A nanobody against a bacterial SbsA Ig-like domain-containing protein

The starting design is a 116-residue nanobody that sits mainly on the loops of a bacterial SbsA Ig-like domain-containing protein.

Target: MKKTHAITLAASLGVALAYGAGNEITVGNMPPSVVKTVPACGDTEVDPDLKEITVTFSKDMMTEKMWSVCQISSEHYPKRRKDLFYRDGRTFVFPVILKPGKTYVMWFNRAQYNSFRDTGNRPAVPYQLVFKTKDK

Starting design: EVQLVESGGGLVQAGGSLRLFCAASGFTISDFYVAWLRQAPGKRREWVALINLRGATYYADSVKDRFTISRDNAKNTVSLQMNSLKPEDTAIYFCARFGANTPPLWGQGTQVTVSS

Numbering runs sequentially along each chain, with no antibody scheme. All structures and binding outcomes here come from computation, and none has been measured.

The binder's CDR3 lies along the target, making backbone hydrogen bonds from G99, A100 and N101 to target S115, K65 and W67, respectively. Beside it, binder Y33, L50 and F98 cover the target's M62 and M66. Binder R54 forms a salt bridge with target E64, and the framework's W47 meets target G120. The starting design serves as the current lead until another improves on it.

The first design is A56R/F98Y. A56, in CDR2, has no steady contact, while F98, in CDR3, rests against target M66, R117 and N121. For this pair, the model expects binding to rise. R56 makes no steady contact either, Y98 keeps M66 and R117 but loses N121, and binder Y58 now lies against target M62. Tyrosine preserves the ring and adds a hydroxyl that may suit these partly polar surroundings, though neither substitution can be credited alone. Both carry forward in the current lead.

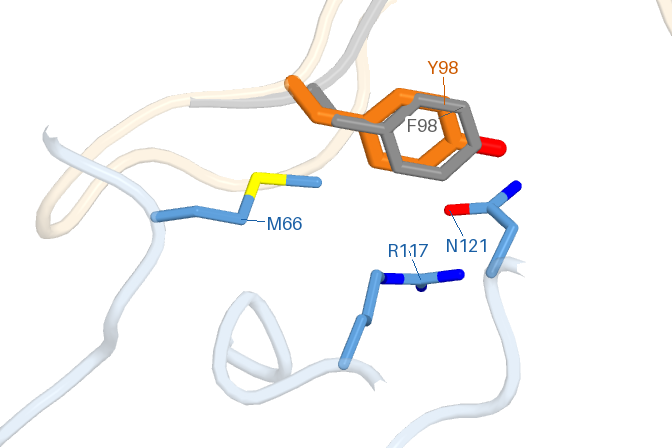
F98Y with target M66, R117 and N121, showing the old side chain in gray, the new one in orange and target residues in blue. Throughout, dashed lines are the polar contacts of just the one model drawn; a bond that most other predictions lack is treated as absent in the text.

Next comes A35L/Y58F. A35, in CDR1, only grazes target N121, and Y58, in CDR2, contacts target M62 and T119. Given these substitutions, the model would expect greatly diminished binding, and it cannot place the binder with confidence. Leucine may crowd a spot that suits alanine, or the tyrosine's hydroxyl may matter near T119.

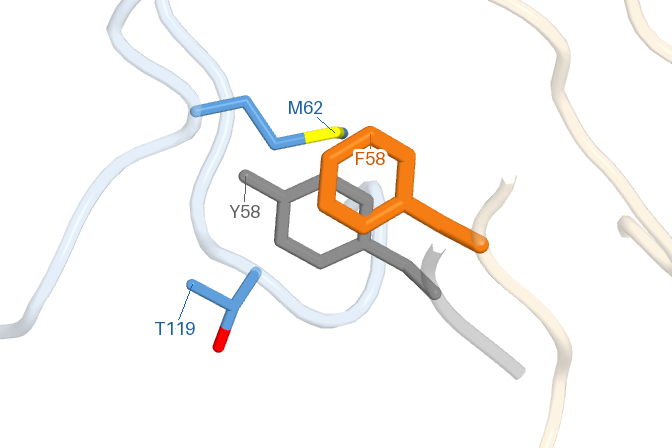
Y58F with target M62 and T119.

Y33D replaces a CDR1 ring that lies across target M62, E64 and M66 and hydrogen-bonds to the backbone of E64. This variant is predicted to lose much of the current lead's affinity. No reliable pose emerges. A likely reason is that aspartate brings a negative charge close to E64 and between methionines that cannot compensate for it.

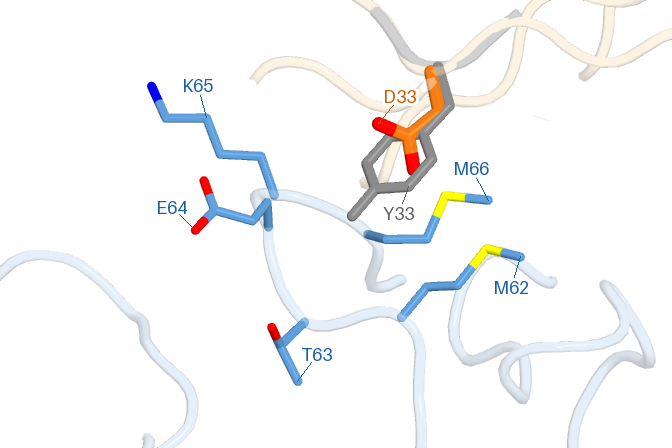
Y33D laid onto the earlier design's pose, with target M62, T63, E64, K65 and M66.

R54Y changes the CDR2 arginine that leans on target E64 and forms the salt bridge. The result is likely a poorer binder than the current lead, and its placement is uncertain. Tyrosine cannot pair charges with a glutamate, which may be a cost in this particular sequence.

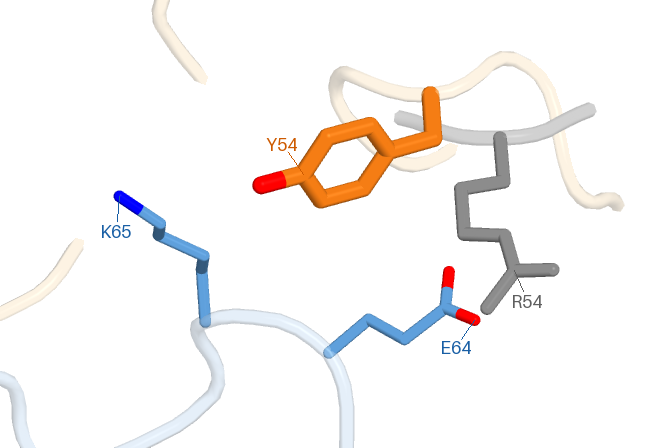
R54Y with target E64 and K65.

G99Q/T102I alters CDR3, where G99 hydrogen-bonds through its backbone to target S115 and T102 brushes target Y113 and S115. Here the model expects binding to fall sharply, and it finds no convincing arrangement. Glycine may allow a close approach or a backbone shape that glutamine does not, but the isoleucine could also be responsible.

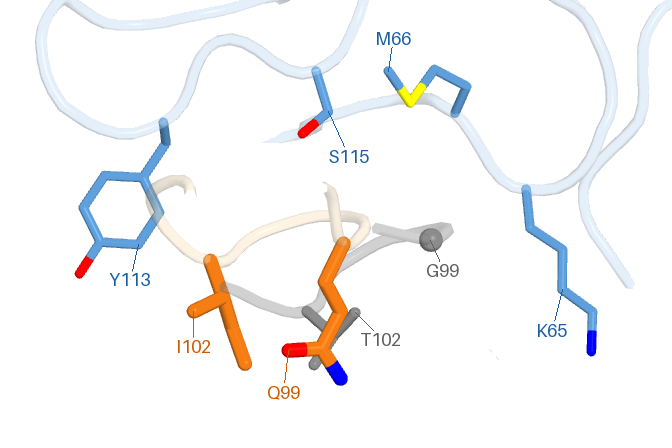
G99Q/T102I with target K65, M66, Y113 and S115.

In L50F/Y98H, the CDR2 leucine starts out against target M62 and N121, and the CDR3 tyrosine against target M66 and R117. The model would expect much weaker binding from this pair. With no dependable pose, the cause is a guess: phenylalanine may be too bulky beside M62, or the smaller, more polar histidine may cover M66 poorly.

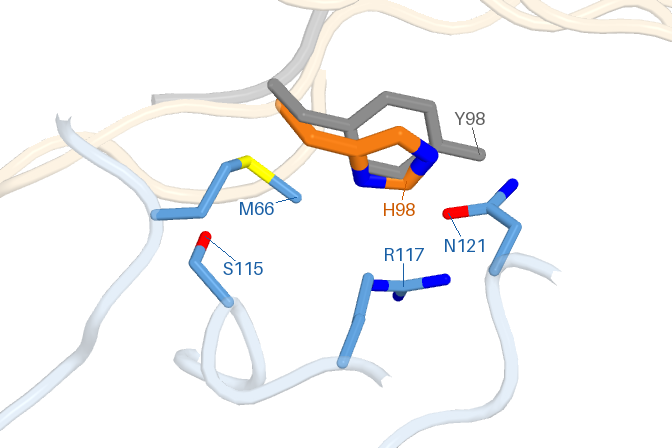
Y98H with target M66, S115, R117 and N121.

Y98L changes that same tyrosine alone, again at its contact with target M66 and R117. The variant is predicted to lose a great deal of affinity, and the complex is no longer well defined. Since the designs with phenylalanine or tyrosine can dock, greasiness alone seems insufficient here. A broad aromatic face probably suits both the methionine and the arginine's flat, charged end.

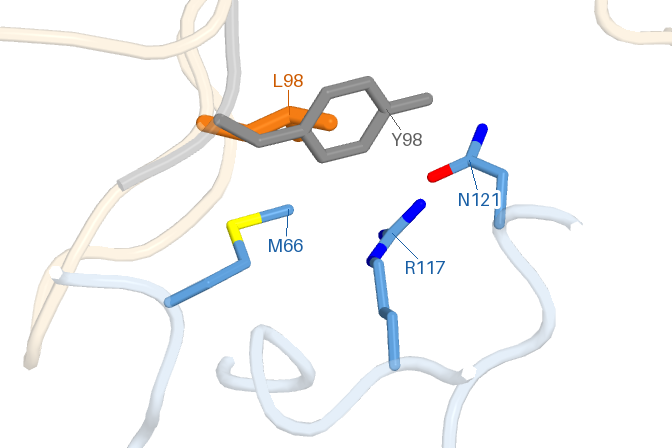
Y98L with target M66, R117 and N121.

N101S shortens a CDR3 residue that pairs backbone to backbone with target W67 and also hydrogen-bonds to the backbone of target V69. This is likely a weaker binder than the current lead, with no settled position on the target. Serine could in principle keep the backbone pairing, but it may be too short to reach V69.

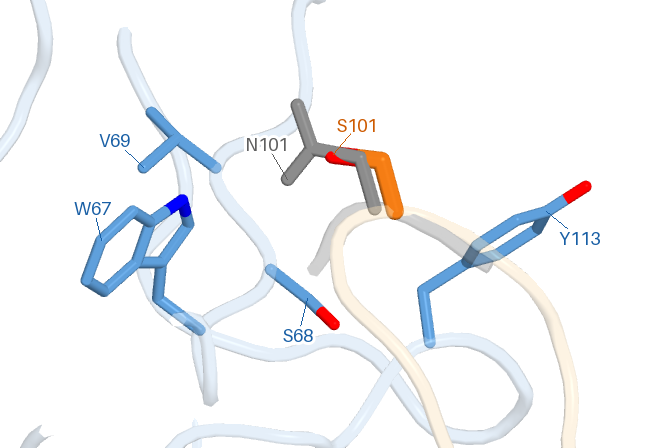
N101S with target W67, S68, V69 and Y113.

P103D replaces the CDR3 proline that rests on target Y113. The model expects binding to drop steeply and offers no trustworthy pose. Proline stacks well on aromatic rings and stiffens a loop, and aspartate would probably give up both benefits while adding a charge.

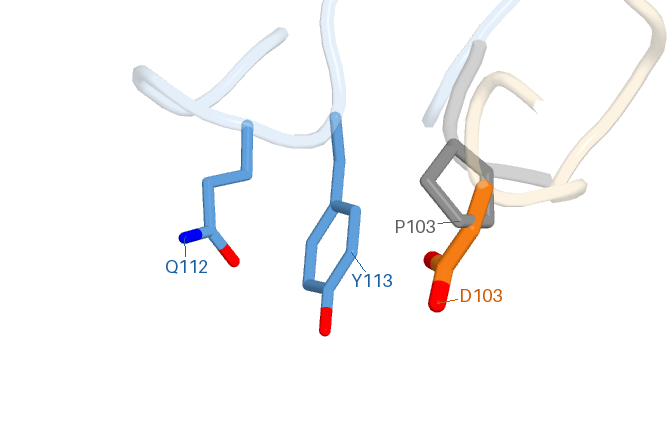
P103D with target Q112 and Y113.

V34I/R54Y revisits the arginine that forms a salt bridge with target E64, together with a CDR1 valine that has no steady contact. Given this combination, the model would expect improved binding. Y54 lies against E64 without the salt bridge, I34 makes no steady contact, and the framework's R44 gains one with L17 in a target helix. Because R54Y alone was unfavorable in the same background, V34I makes the difference in this pairing. The contacts do not explain how, though the larger side chain may adjust the binder's internal packing. This design becomes the current lead.

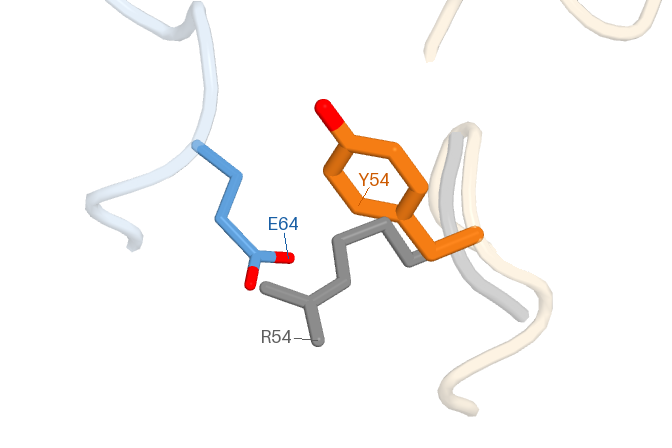
R54Y with target E64.

G99L/A100S returns to CDR3. G99 makes its backbone hydrogen bond to target S115, while A100 pairs with the backbone of target K65 and sits against target W67. The variant is predicted to bind far more weakly, and the model cannot settle on a pose. Both designs that enlarge G99 fare badly, suggesting little room there, but each has a second substitution. Here serine may also be too polar for the tryptophan.

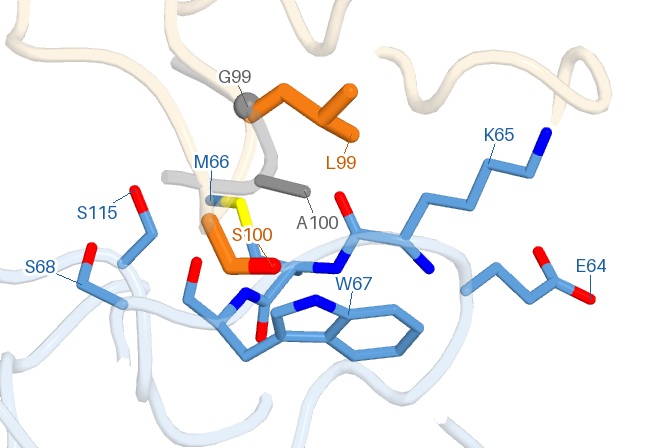
G99L/A100S laid onto the earlier design's pose, with target E64, K65, M66, W67, S68 and S115.

P103S/P104R replaces neighboring CDR3 prolines, the first resting on target Y113 and the second just grazing target Q112, N114 and R117. This is likely a far poorer binder than the current lead. S103 still contacts Y113, and R104 gains a hydrogen bond to N114 but brings its positive charge close to R117. Repulsion and a floppier loop could each outweigh the new bond.

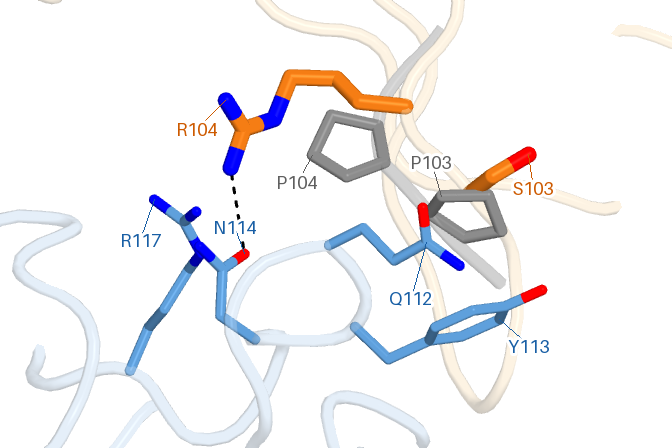
P103S/P104R with target Q112, Y113, N114 and R117.

N101S now comes up in the current lead, where the asparagine still hydrogen-bonds to the backbones of target W67 and V69. The model expects a large fall in binding, again without a reliable pose. The same direction in two backgrounds supports the idea that asparagine's reach and amide group matter.

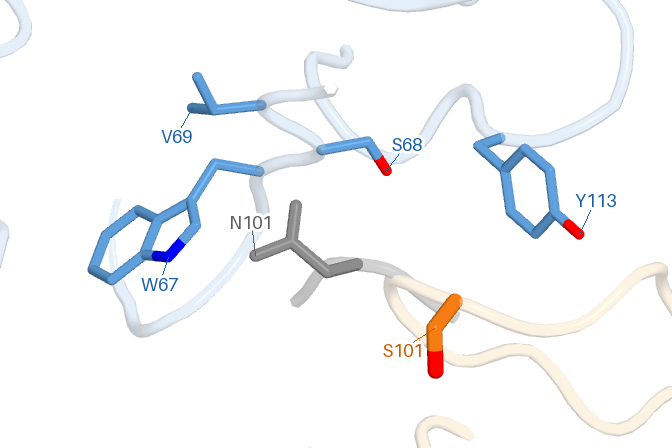
N101S with target W67, S68, V69 and Y113.

Y33S replaces the CDR1 tyrosine that covers target M62, E64 and M66 and hydrogen-bonds to the E64 backbone. Given this substitution, the model would expect greatly improved binding. S33 only brushes E64 and M66. Binder L53 gains contact with target E64, while binder L50 loses target N121. Removing the ring may let CDR2 settle more comfortably against the target. It also suggests that the trouble with Y33D was its charge more than the missing ring, although the backgrounds differ. Y33S joins the current lead.

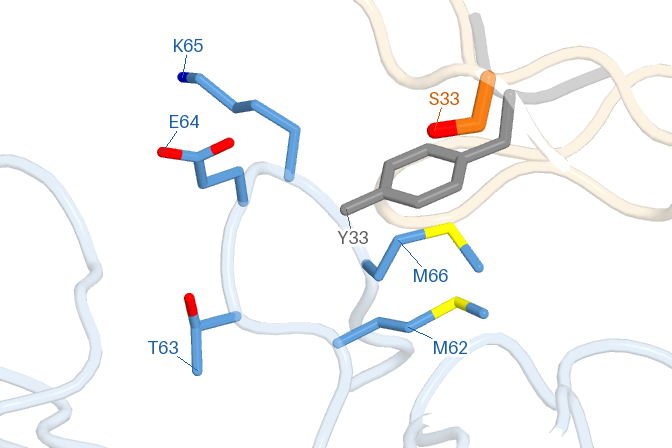
Y33S with target M62, T63, E64, K65 and M66.

Y54K/P104T changes the CDR2 tyrosine lying against target E64 and the CDR3 proline that lightly touches target Q112 and N114. The variant is predicted to lose much of its affinity, and its pose is unresolved. Lysine could pair with E64, but it lacks the ring's surface and may end up near target K65. Equally, losing the proline may loosen CDR3.

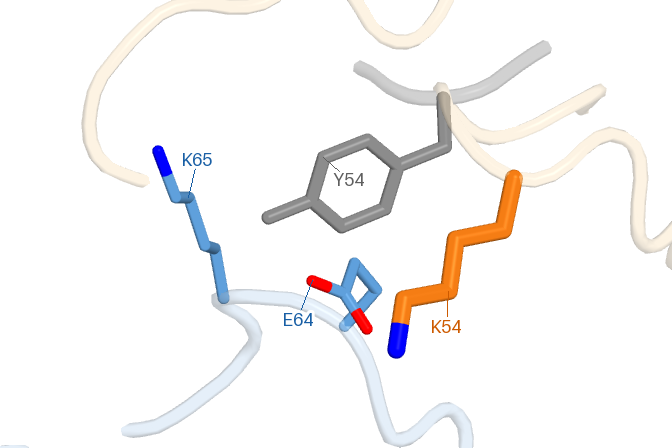
Y54K with target E64 and K65.

Y58S/T102G trims the CDR2 tyrosine that contacts target M62 and T119 and the CDR3 threonine that skims target Y113 and S115. This is likely a much weaker binder than the current lead, and the model cannot dock it convincingly. Serine would leave M62 less covered and glycine could make the loop too flexible, but their effects cannot be separated.

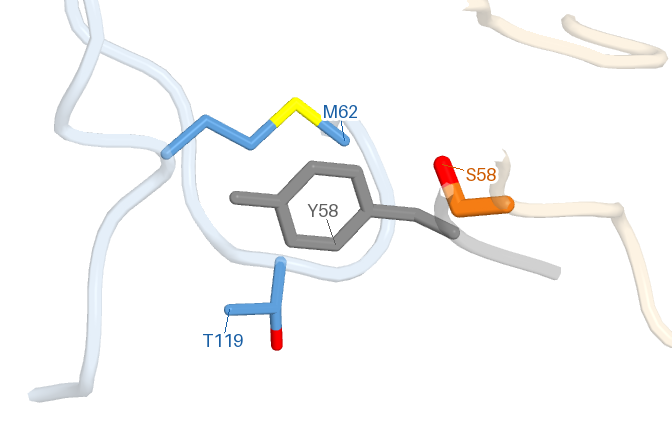
Y58S with target M62 and T119.

The best design overall is Y33S/V34I/R54Y/A56R/F98Y. It has a confidently modelled interface and is predicted to bind far better than the starting design.

Final design: EVQLVESGGGLVQAGGSLRLFCAASGFTISDFSIAWLRQAPGKRREWVALINLYGRTYYADSVKDRFTISRDNAKNTVSLQMNSLKPEDTAIYFCARYGANTPPLWGQGTQVTVSS

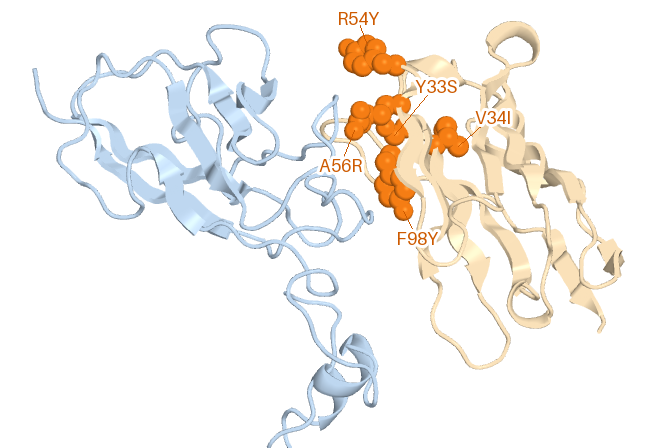
The whole final complex, with the target in pale blue, the binder in pale orange and the side chains that differ from the start as orange spheres.

For this target, the predictions favor a CDR3 that holds its backbone hydrogen bonds to target K65, W67 and S115. Around those bonds they favor a tyrosine or similar ring at binder position 98 against target M66 and R117, asparagine at 101 reaching target V69, and proline at 103 on target Y113. Binder G99, A100, T102 and P104 also look worth keeping, though they were changed only in pairs.

On the CDR2 side, the favored design covers target M62 with binder L50 and Y58, while the framework's W47 rests on target G120 and N121. It surrounds target E64 with binder L53, Y54 and a hydrogen bond from N52, so the salt bridge is dispensable, at least with isoleucine at binder position 34. A small, neutral serine is preferred at binder position 33. The predictions argue against a negative charge at 33 or 103, leucine at 98 and serine at 101, and more tentatively against bulk at 99 or a positive charge near target R117.